# Designing a minibinder against arsenate reductase

A cysteine in a loop marks this site on arsenate reductase from Gammaproteobacteria, with arginines and threonines nearby. The binder is a helical protein of 69 residues. Every structure and binding outcome here is computed, and none comes from an experiment.

Target sequence: MSLRVHGIQSCDTCRKARKWLVDAGLEHQWIELRESRPSRADVERWLDAVGPDVLVNRRSTTWRSLPEADRPGVESPGVVDLLVQHPTLIKRPLFERDGEFRAGFGDAQRRWLLEG

Starting binder: GITEAEIVDFLDDFAEYDWEAIDRMSRAEKLRVFRREARRLYRRAREAGFSEEEIRRMIAFLYRLIVGR

Computed backbone of the complex, before any changes:
């Protein structure tokens, strides 16, 4: 009930994470980033919590497709607008529990999820 | 037809790449990566129900991203 998962349902990593959560018996709320677009305030909160180096998905096709002039440094003020405009630039899945956030789905995230 | 925005959306779900590492590759290495990824993309897009024409456009777009132009 307190665990929220922000992601994109067609993303392989998100699908693996959702299956793992179900198999582990961990209740969660799924929030679809393409449908429930984050507000500027949401993105600012997420950047503050995990940092731009973690939150901004530079490995995405969207990032690659941006004209170089439109790719601000991930620590610049323009990054908030960029993430609001392009939800696929947000590292996913993004886990939210009791005001804490974790991005991605690996061993560290699984351990953190099981501790709550 | 399929738009560039729709292609980018599909490719964002299809794969992630270390673009800086790819940029440092020789052209031959980039082509090797492209050929491998294009085959994967074809299979995945067929499974998703895209037409041959749509898939060709996706593959052409991927070529520009990996190899350049």
């Amino acid at each position: 009930m307190s665990l929220r998962v922000h992601g994109i349902q067609s993303c392989d990593t998100c699908r693996k994470a959702r299956k793992w959560l179900v198999d582990a018996g961990l209740e969660h709320q799924w929030i679809e980033l393409r449908e429930s677009r984050p507000s500027r305030a949401d993105v600012e909160r997420w950047l503050d919590a995990v940092g731009p180096d973690v939150l901004v998905n530079r490995r995405s096709t969207t990032w690659r497709s941006l004209p170089e002039a439109d790719r601000p440094g991930v620590e610049s003020p323009g990054v908030v607008d960029l993430l609001v405009q392009h939800p696929t630039l947000i590292k996913r899945p993004l886990f939210e529990r009791d005001g804490e956030f974790r991005a991605g789905f690996g061993d560290a995230q699984r351990r953190w999820l099981l501790e709550g | 037809g399929i738009t560039e925005a729709e292609i980018v959306d599909f490719l964002d779900d299809f794969a992630e790449y270390d673009w800086e590492a790819i940029d440092r590759m020789s052209r031959a290495e980039k082509l090797r990566v492209f050929r491998r990824e294009a085959r994967r993309l074809y299979r995945r897009a067929r499974e998703a129900g895209f037409s041959e024409e749509e898939i060709r456009r996706m593959i052409a777009f991927l070529y520009r991203l990996i190899v350049g132009r």

Each trial alters the parent sequence, meaning the best design so far, and is judged against it. Changes always come in pairs, which makes individual effects hard to separate. Target residues are labelled as such, and all others belong to the binder.

## Target Arg64 and the threonines

Trial 1 combines Asp23Trp with Arg44His. Asp23, in helix 2, forms a salt bridge with target Arg64, while Arg44, in helix 3, only grazes target Asp12. Predicted affinity decreases. Neither replacement holds a steady contact, and losing the charge pair is a plausible cause.

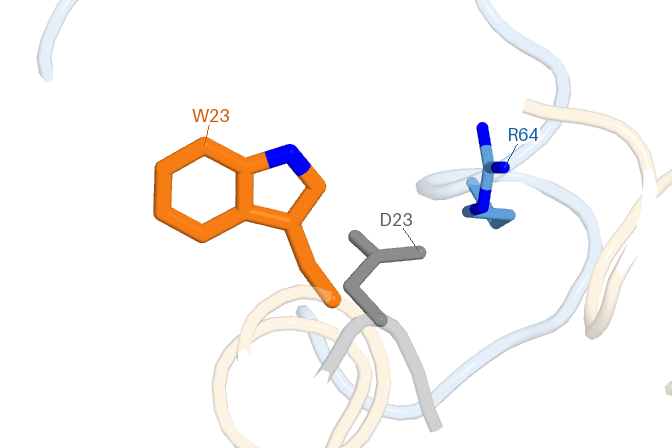
Asp23Trp beside target Arg64, with the old side chain gray, the new one orange and target residues blue. In every panel, a dashed line is a polar contact in that particular model; the discussion ignores those that don't recur across predictions.

Trial 2 makes Asp12Tyr and Trp19Asp. Binder Asp12, in helix 1, hydrogen-bonds to the backbone of target Thr61 and Thr62 and to target Thr88. Trp19, in helix 2, lies against target Arg59 and Arg64 and bonds to the target backbone. The pair is predicted to be severely damaging. No reliable pose emerges, perhaps because a compact polar anchor and a broad packing surface disappear together.

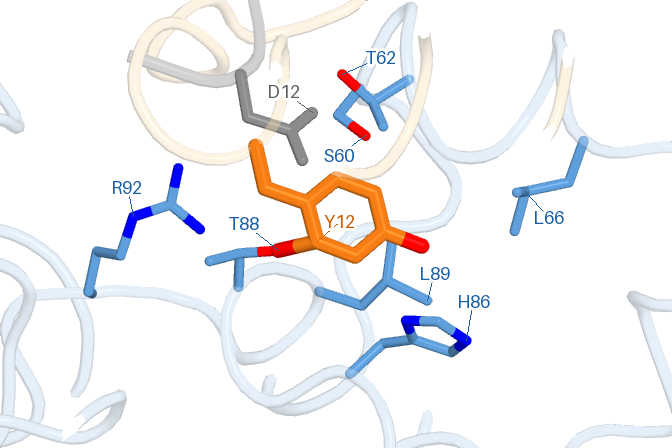
Asp12Tyr with target Thr62, Thr88 and Arg92.

## The cysteine loop and target Arg34

Trial 3 brings Asp13Ser and Phe61Met. Asp13, in helix 1, hydrogen-bonds to target Ser10 and pairs with target Arg34. Phe61, in helix 4, brushes target Thr61 and Ser65. Both changes are predicted to be tolerated, with no clear gain. Ser13 keeps the Ser10 bond and adds a backbone bond to target Cys11, possibly offsetting the lost salt bridge. Met61 makes no lasting contact.

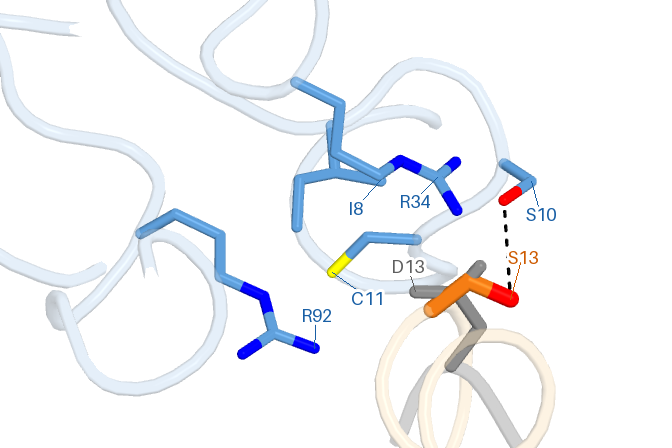
Asp13Ser with target Ser10, Cys11 and Arg34.

In trial 4, Asp9Gln and Asp13Asn replace the helix 1 acids that pair with target Arg34. Predicted affinity is essentially unchanged. Gln9 still rests on that arginine and Asn13 still bonds to target Ser10, so these salt bridges appear dispensable.

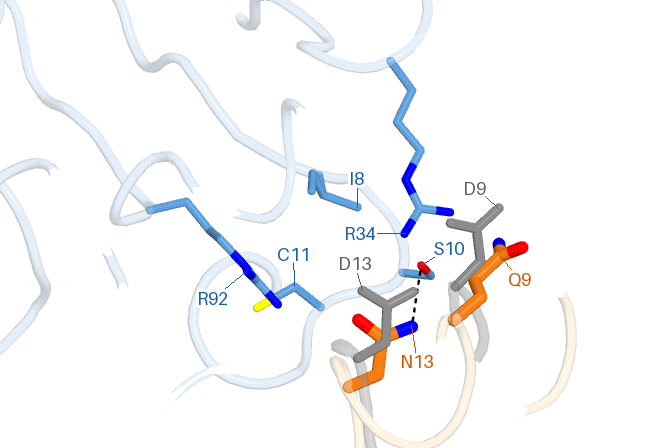
Asp9Gln and Asp13Asn near target Ser10 and Arg34.

Trial 5 pairs Asp13Glu, again beside target Ser10 and Arg34, with Glu16Met. Glu16, in the loop after helix 1, hydrogen-bonds to target Asn57 and leans on target Arg59. Here predicted affinity decreases. Glu13 retains the salt bridge but loses the Ser10 bond, and Met16 keeps only the packing. Either missing hydrogen bond could matter.

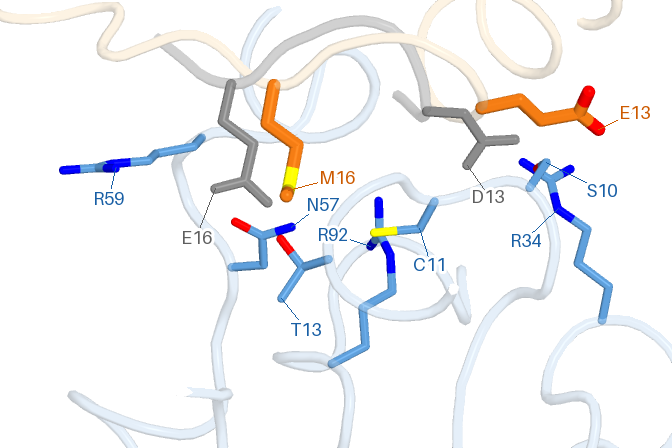
Asp13Glu and Glu16Met with target Ser10, Arg34, Asn57 and Arg59.

Trial 6 repeats Asp13Asn and adds Val8Ile, where the helix 1 valine sits against target Thr61 and Thr62. The combination is predicted to be tolerated, and the parent sequence stays. Asn13 again bonds to target Ser10. Ile8 also reaches target Ser65, suggesting room for a slightly larger side chain.

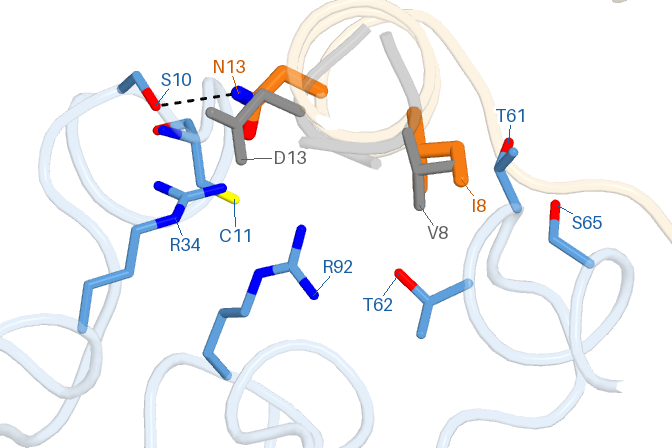
Val8Ile and Asp13Asn with target Ser10, Thr61, Thr62 and Ser65.

In trial 7, Asp13Lys and Asp23Gln replace acids paired with target Arg34 and Arg64, respectively. This is predicted to be damaging. Lys13 loses the bond to target Ser10 and puts positive charge beside Arg34, while Gln23 lets go of Arg64. Repulsion and lost attraction may both contribute.

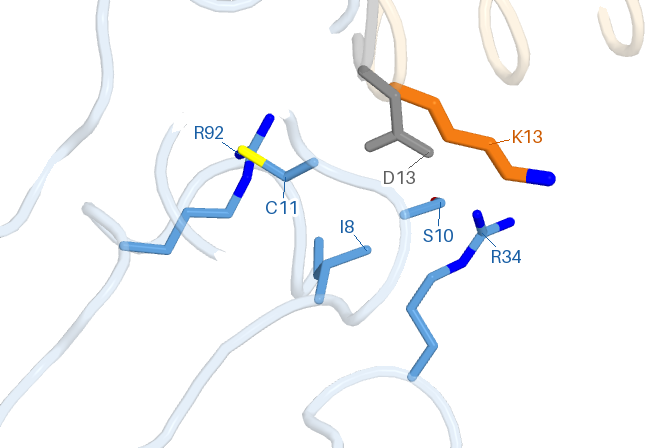
Asp13Lys near target Ser10 and Arg34.

## Along the target's Asn57 to Arg64 stretch

Trial 8 introduces Asp23Pro and Leu65Asp. Both original residues engage target Arg64: Asp23 by charge, and Leu65, in helix 4, by packing and a hydrogen bond from its backbone. Predicted affinity decreases sharply. The model cannot place this binder with confidence. Proline may distort helix 2, and aspartate offers little of leucine's packing surface.

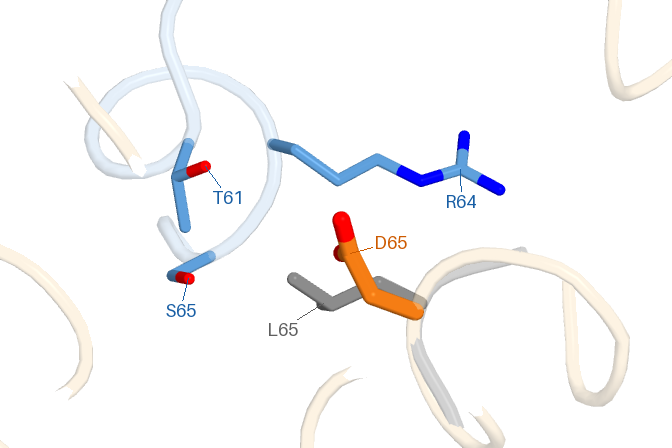
Leu65Asp, laid onto the earlier design's pose, with target Thr61, Arg64 and Ser65.

Trial 9 joins Leu11Phe to Glu16Met. Leu11, in helix 1, touches target Thr61, and Glu16 meets target Asn57 and Arg59. The result is a decrease in predicted affinity. Phe11 keeps the same partner, but Met16 again cannot supply the Asn57 bond, making it the likelier culprit.

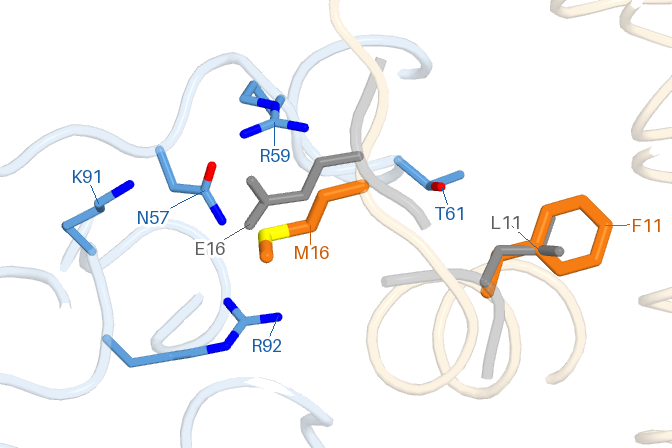
Leu11Phe and Glu16Met with target Asn57, Arg59 and Thr61.

Trial 10 uses Asp18Glu and Leu65Glu. Loop residue Asp18 is barely within reach of target Arg59, and Leu65 lies on target Arg64. Predicted affinity holds about level. Each glutamate forms a salt bridge with its arginine, and at position 65 this may compensate for lost packing. The changes are not carried forward.

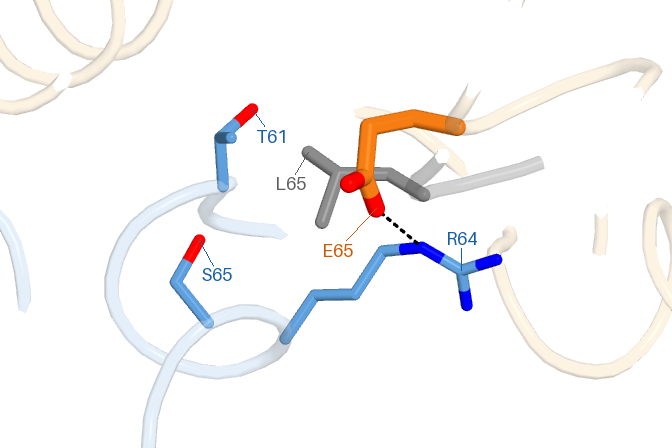
Leu65Glu beside target Arg64 and Ser65.

Trial 11 makes Asp12Glu, at the target threonines, and Glu16Gln, beside target Asn57 and Arg59. These conservative changes are predicted to be damaging. Glu12 still bonds to target Thr61 and Thr62 but loses hydrogen bonds to target Thr88 and Arg92. Gln16 keeps Asn57 but leaves Arg59. Length may matter at position 12, and charge at 16.

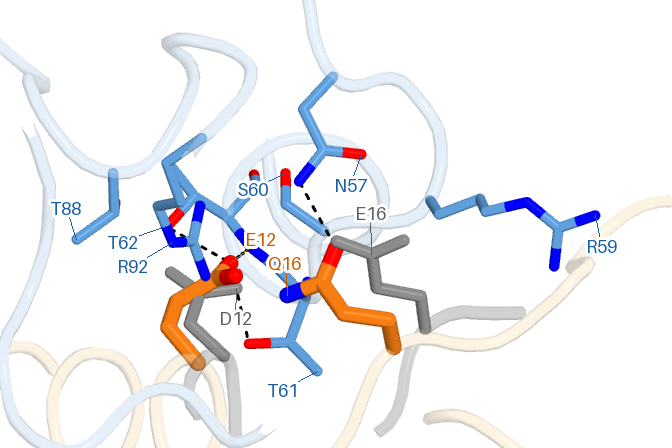
Asp12Glu and Glu16Gln with target Asn57, Arg59, Thr61, Thr62 and Thr88.

Trial 12 tests Asp18Ala and Leu65Ala, at the light contact with target Arg59 and the firmer one with target Arg64. Predicted affinity decreases steeply. With no trustworthy pose, the cause is uncertain, though alanine provides neither leucine's bulk nor glutamate's charge.

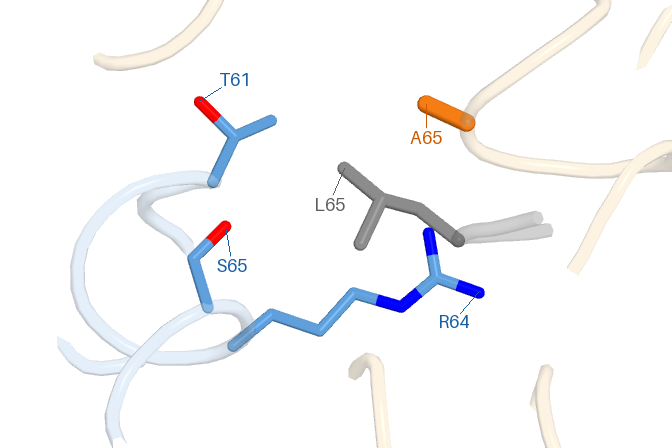
Leu65Ala near target Thr61, Arg64 and Ser65.

## The rim and its neighbouring contacts

Trial 13 makes Phe14Ile in helix 1 and Gly68Leu in helix 4, where neither original residue steadily touches the target. The pair is predicted to be advantageous and enters the parent sequence. Ile14 only skims target Asp12, and Leu68 has no steady partner. Elsewhere, Glu16 gains salt bridges to target Arg59 and Lys91, and Arg40 gains one to target Asp12. The effect may be indirect, through helix stability or positioning.

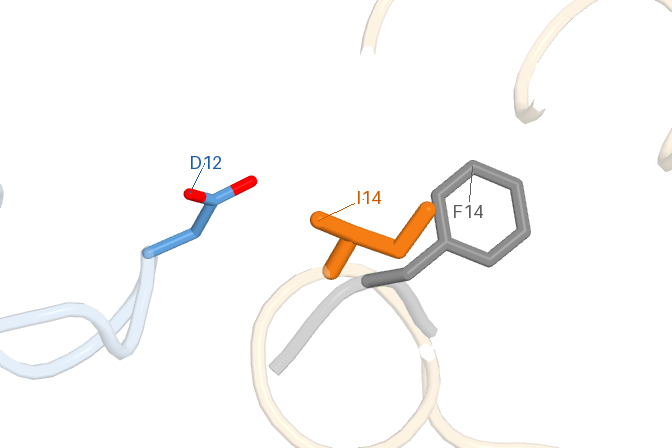
Phe14Ile near target Asp12.

Trial 14 combines Ile2Val, near the N-terminus and without steady contacts, with Asp9Asn, at a salt bridge to target Arg34. Predicted affinity increases, and both changes are kept. Val2 remains uninvolved, while Asn9 hydrogen-bonds to Arg34 and rests against it. A neutral amide may fit better here, though its effect is not isolated.

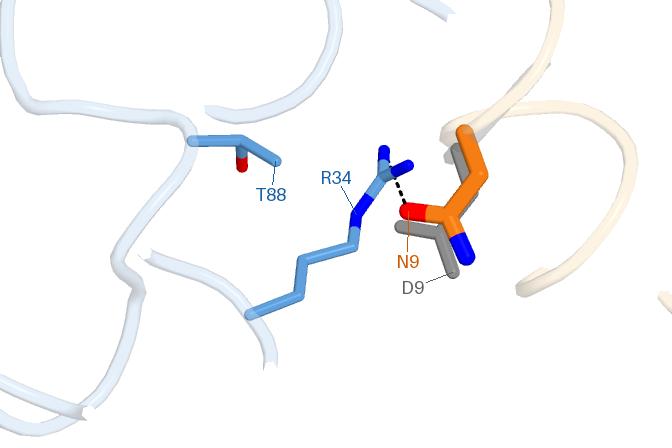
Asp9Asn with target Arg34 and Thr88.

Trial 15 pairs Asp13Ala with Leu65Asp. Asp13 now contacts target Ser10, Cys11, Asp12 and Arg34, and Leu65 still lies on target Arg64. The changes are predicted to be strongly damaging. Both positions retain only backbone hydrogen bonds, and Asn9 loses Arg34. Unlike glutamate, Asp65 forms no salt bridge, perhaps because it is too short.

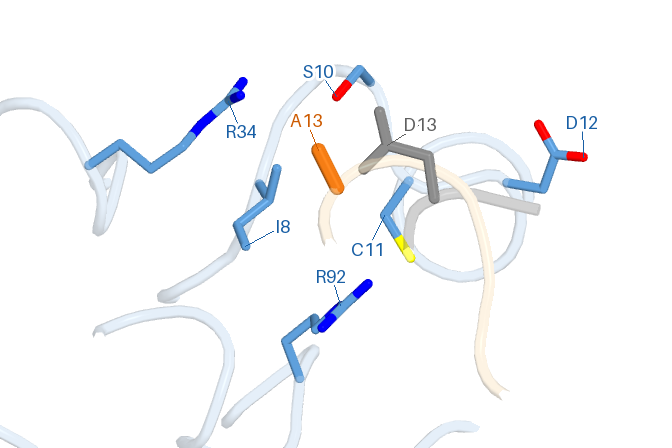
Asp13Ala with target Ser10, Cys11, Asp12 and Arg34.

Trial 16 makes Arg40Glu and Arg69Lys. Arg40, in helix 3, has no steady contact in this parent sequence. The terminal Arg69 bonds to the backbone of target Arg64 but brings its positive charge close to that residue and target Arg71. Predicted affinity increases, so both changes carry forward. Lys69 still touches Arg64, with like-charge crowding only at Arg71. Glu40 makes no steady contact, and Asp18 gains a salt bridge to target Arg59. Less repulsion from this basic surface is a reasonable explanation.

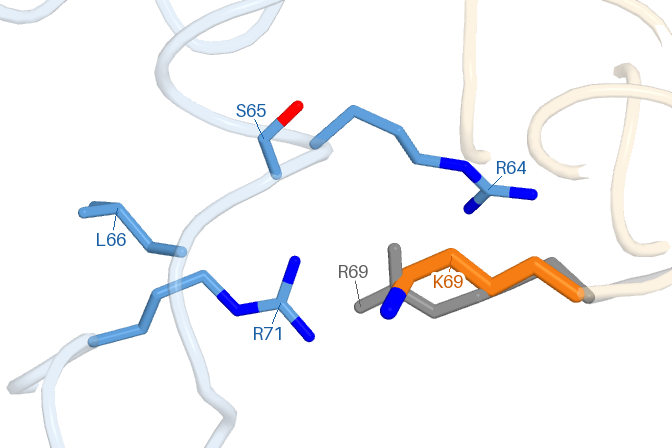
Arg69Lys with target Arg64 and Arg71.

## Helix 1 and the following loop

Trial 17 combines Val8Ile and Leu11Lys, where both original residues rest on target Thr61. There is a large decrease in predicted affinity. Lys11 still touches Thr61, Ile8 keeps only target Thr62, and the salt bridges from Glu16 to target Lys91 and from Asp18 to target Arg59 vanish. Val8Ile was tolerated in an earlier background, so suspicion falls on placing a charge at position 11.

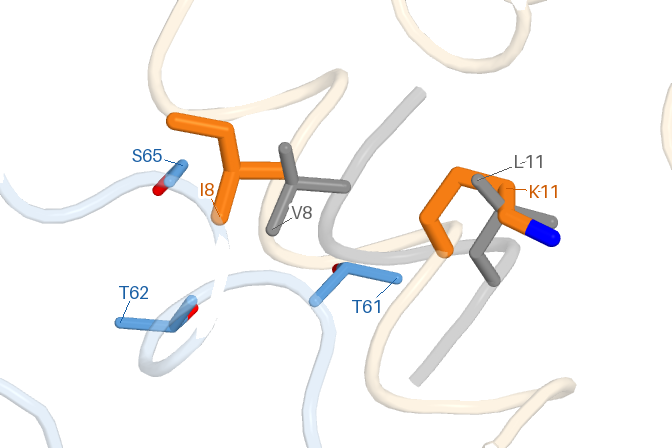
Val8Ile and Leu11Lys with target Thr61, Thr62 and Ser65.

Trial 18 brings Asp12Gln and Tyr17Pro. Binder Asp12 holds the target threonines, and loop residue Tyr17 shares a backbone hydrogen bond with target Arg59. This is predicted to be highly damaging. Gln12 keeps a hydrogen bond to target Thr62 but loses those to the target backbone. Pro17, which lacks a backbone NH, loses Arg59. Neighbouring contacts rearrange, suggesting that the binder shifts.

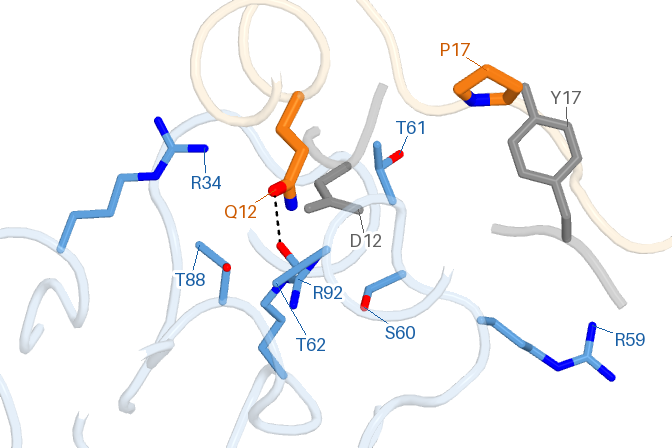
Asp12Gln and Tyr17Pro with target Arg59, Thr61, Thr62 and Thr88.

Trial 19 makes Glu16Ile and Arg44Glu. Glu16 engages target Asn57, Arg59 and Lys91, and Arg44 now pairs with target Asp12. Predicted affinity decreases greatly. Ile16 merely rests on Arg59, while Glu44 faces another acid, so both changes probably spoil the charge match.

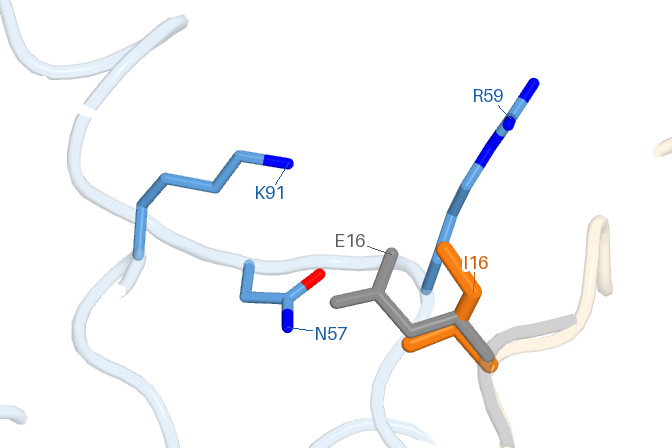
Glu16Ile with target Asn57, Arg59 and Lys91.

## What the target wants

The best design comes from trial 16 and carries Ile2Val, Asp9Asn, Phe14Ile, Arg40Glu, Gly68Leu and Arg69Lys. Its modelled interface is confident, and its predicted affinity is far above that of the start.

Final binder: GVTEAEIVNFLDDIAEYDWEAIDRMSRAEKLRVFRREARELYRRAREAGFSEEEIRRMIAFLYRLIVLK

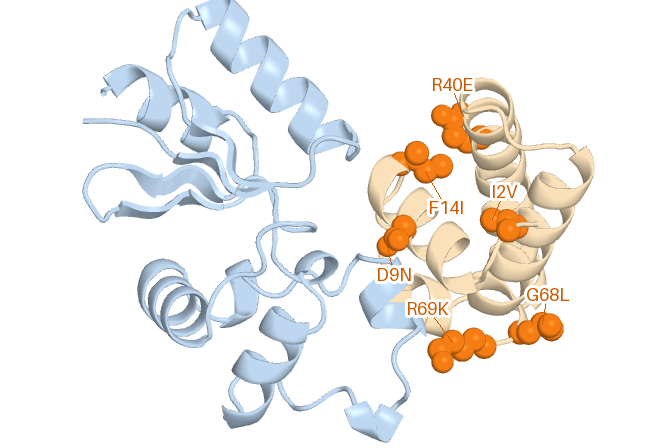
The final complex, with the target pale blue, the binder pale orange and side chains that differ from the start as orange spheres.

Bearing in mind that no change was tested alone, the predictions favor a short acid, Asp12, against the target threonines, with aliphatic Val8 and Leu11 alongside. They favor acids at 16 and 23 for the target's basic residues, Trp19 across target Arg59 and Arg64, and an intact backbone bond at 17. Position 65 appears to need leucine's packing or glutamate's reach.

Near target Ser10 and Arg34, small polar side chains suit the models: Asn at 9, and Asp, Asn or Ser at 13. Arg44 complements target Asp12, and the terminus may do better with lysine than arginine.

The predictions argue against longer side chains at 12, lysine at 11 or 13, neutral residues at 16 or 23, proline at 17 or 23, an acid at 44, and alanine or aspartate at 65.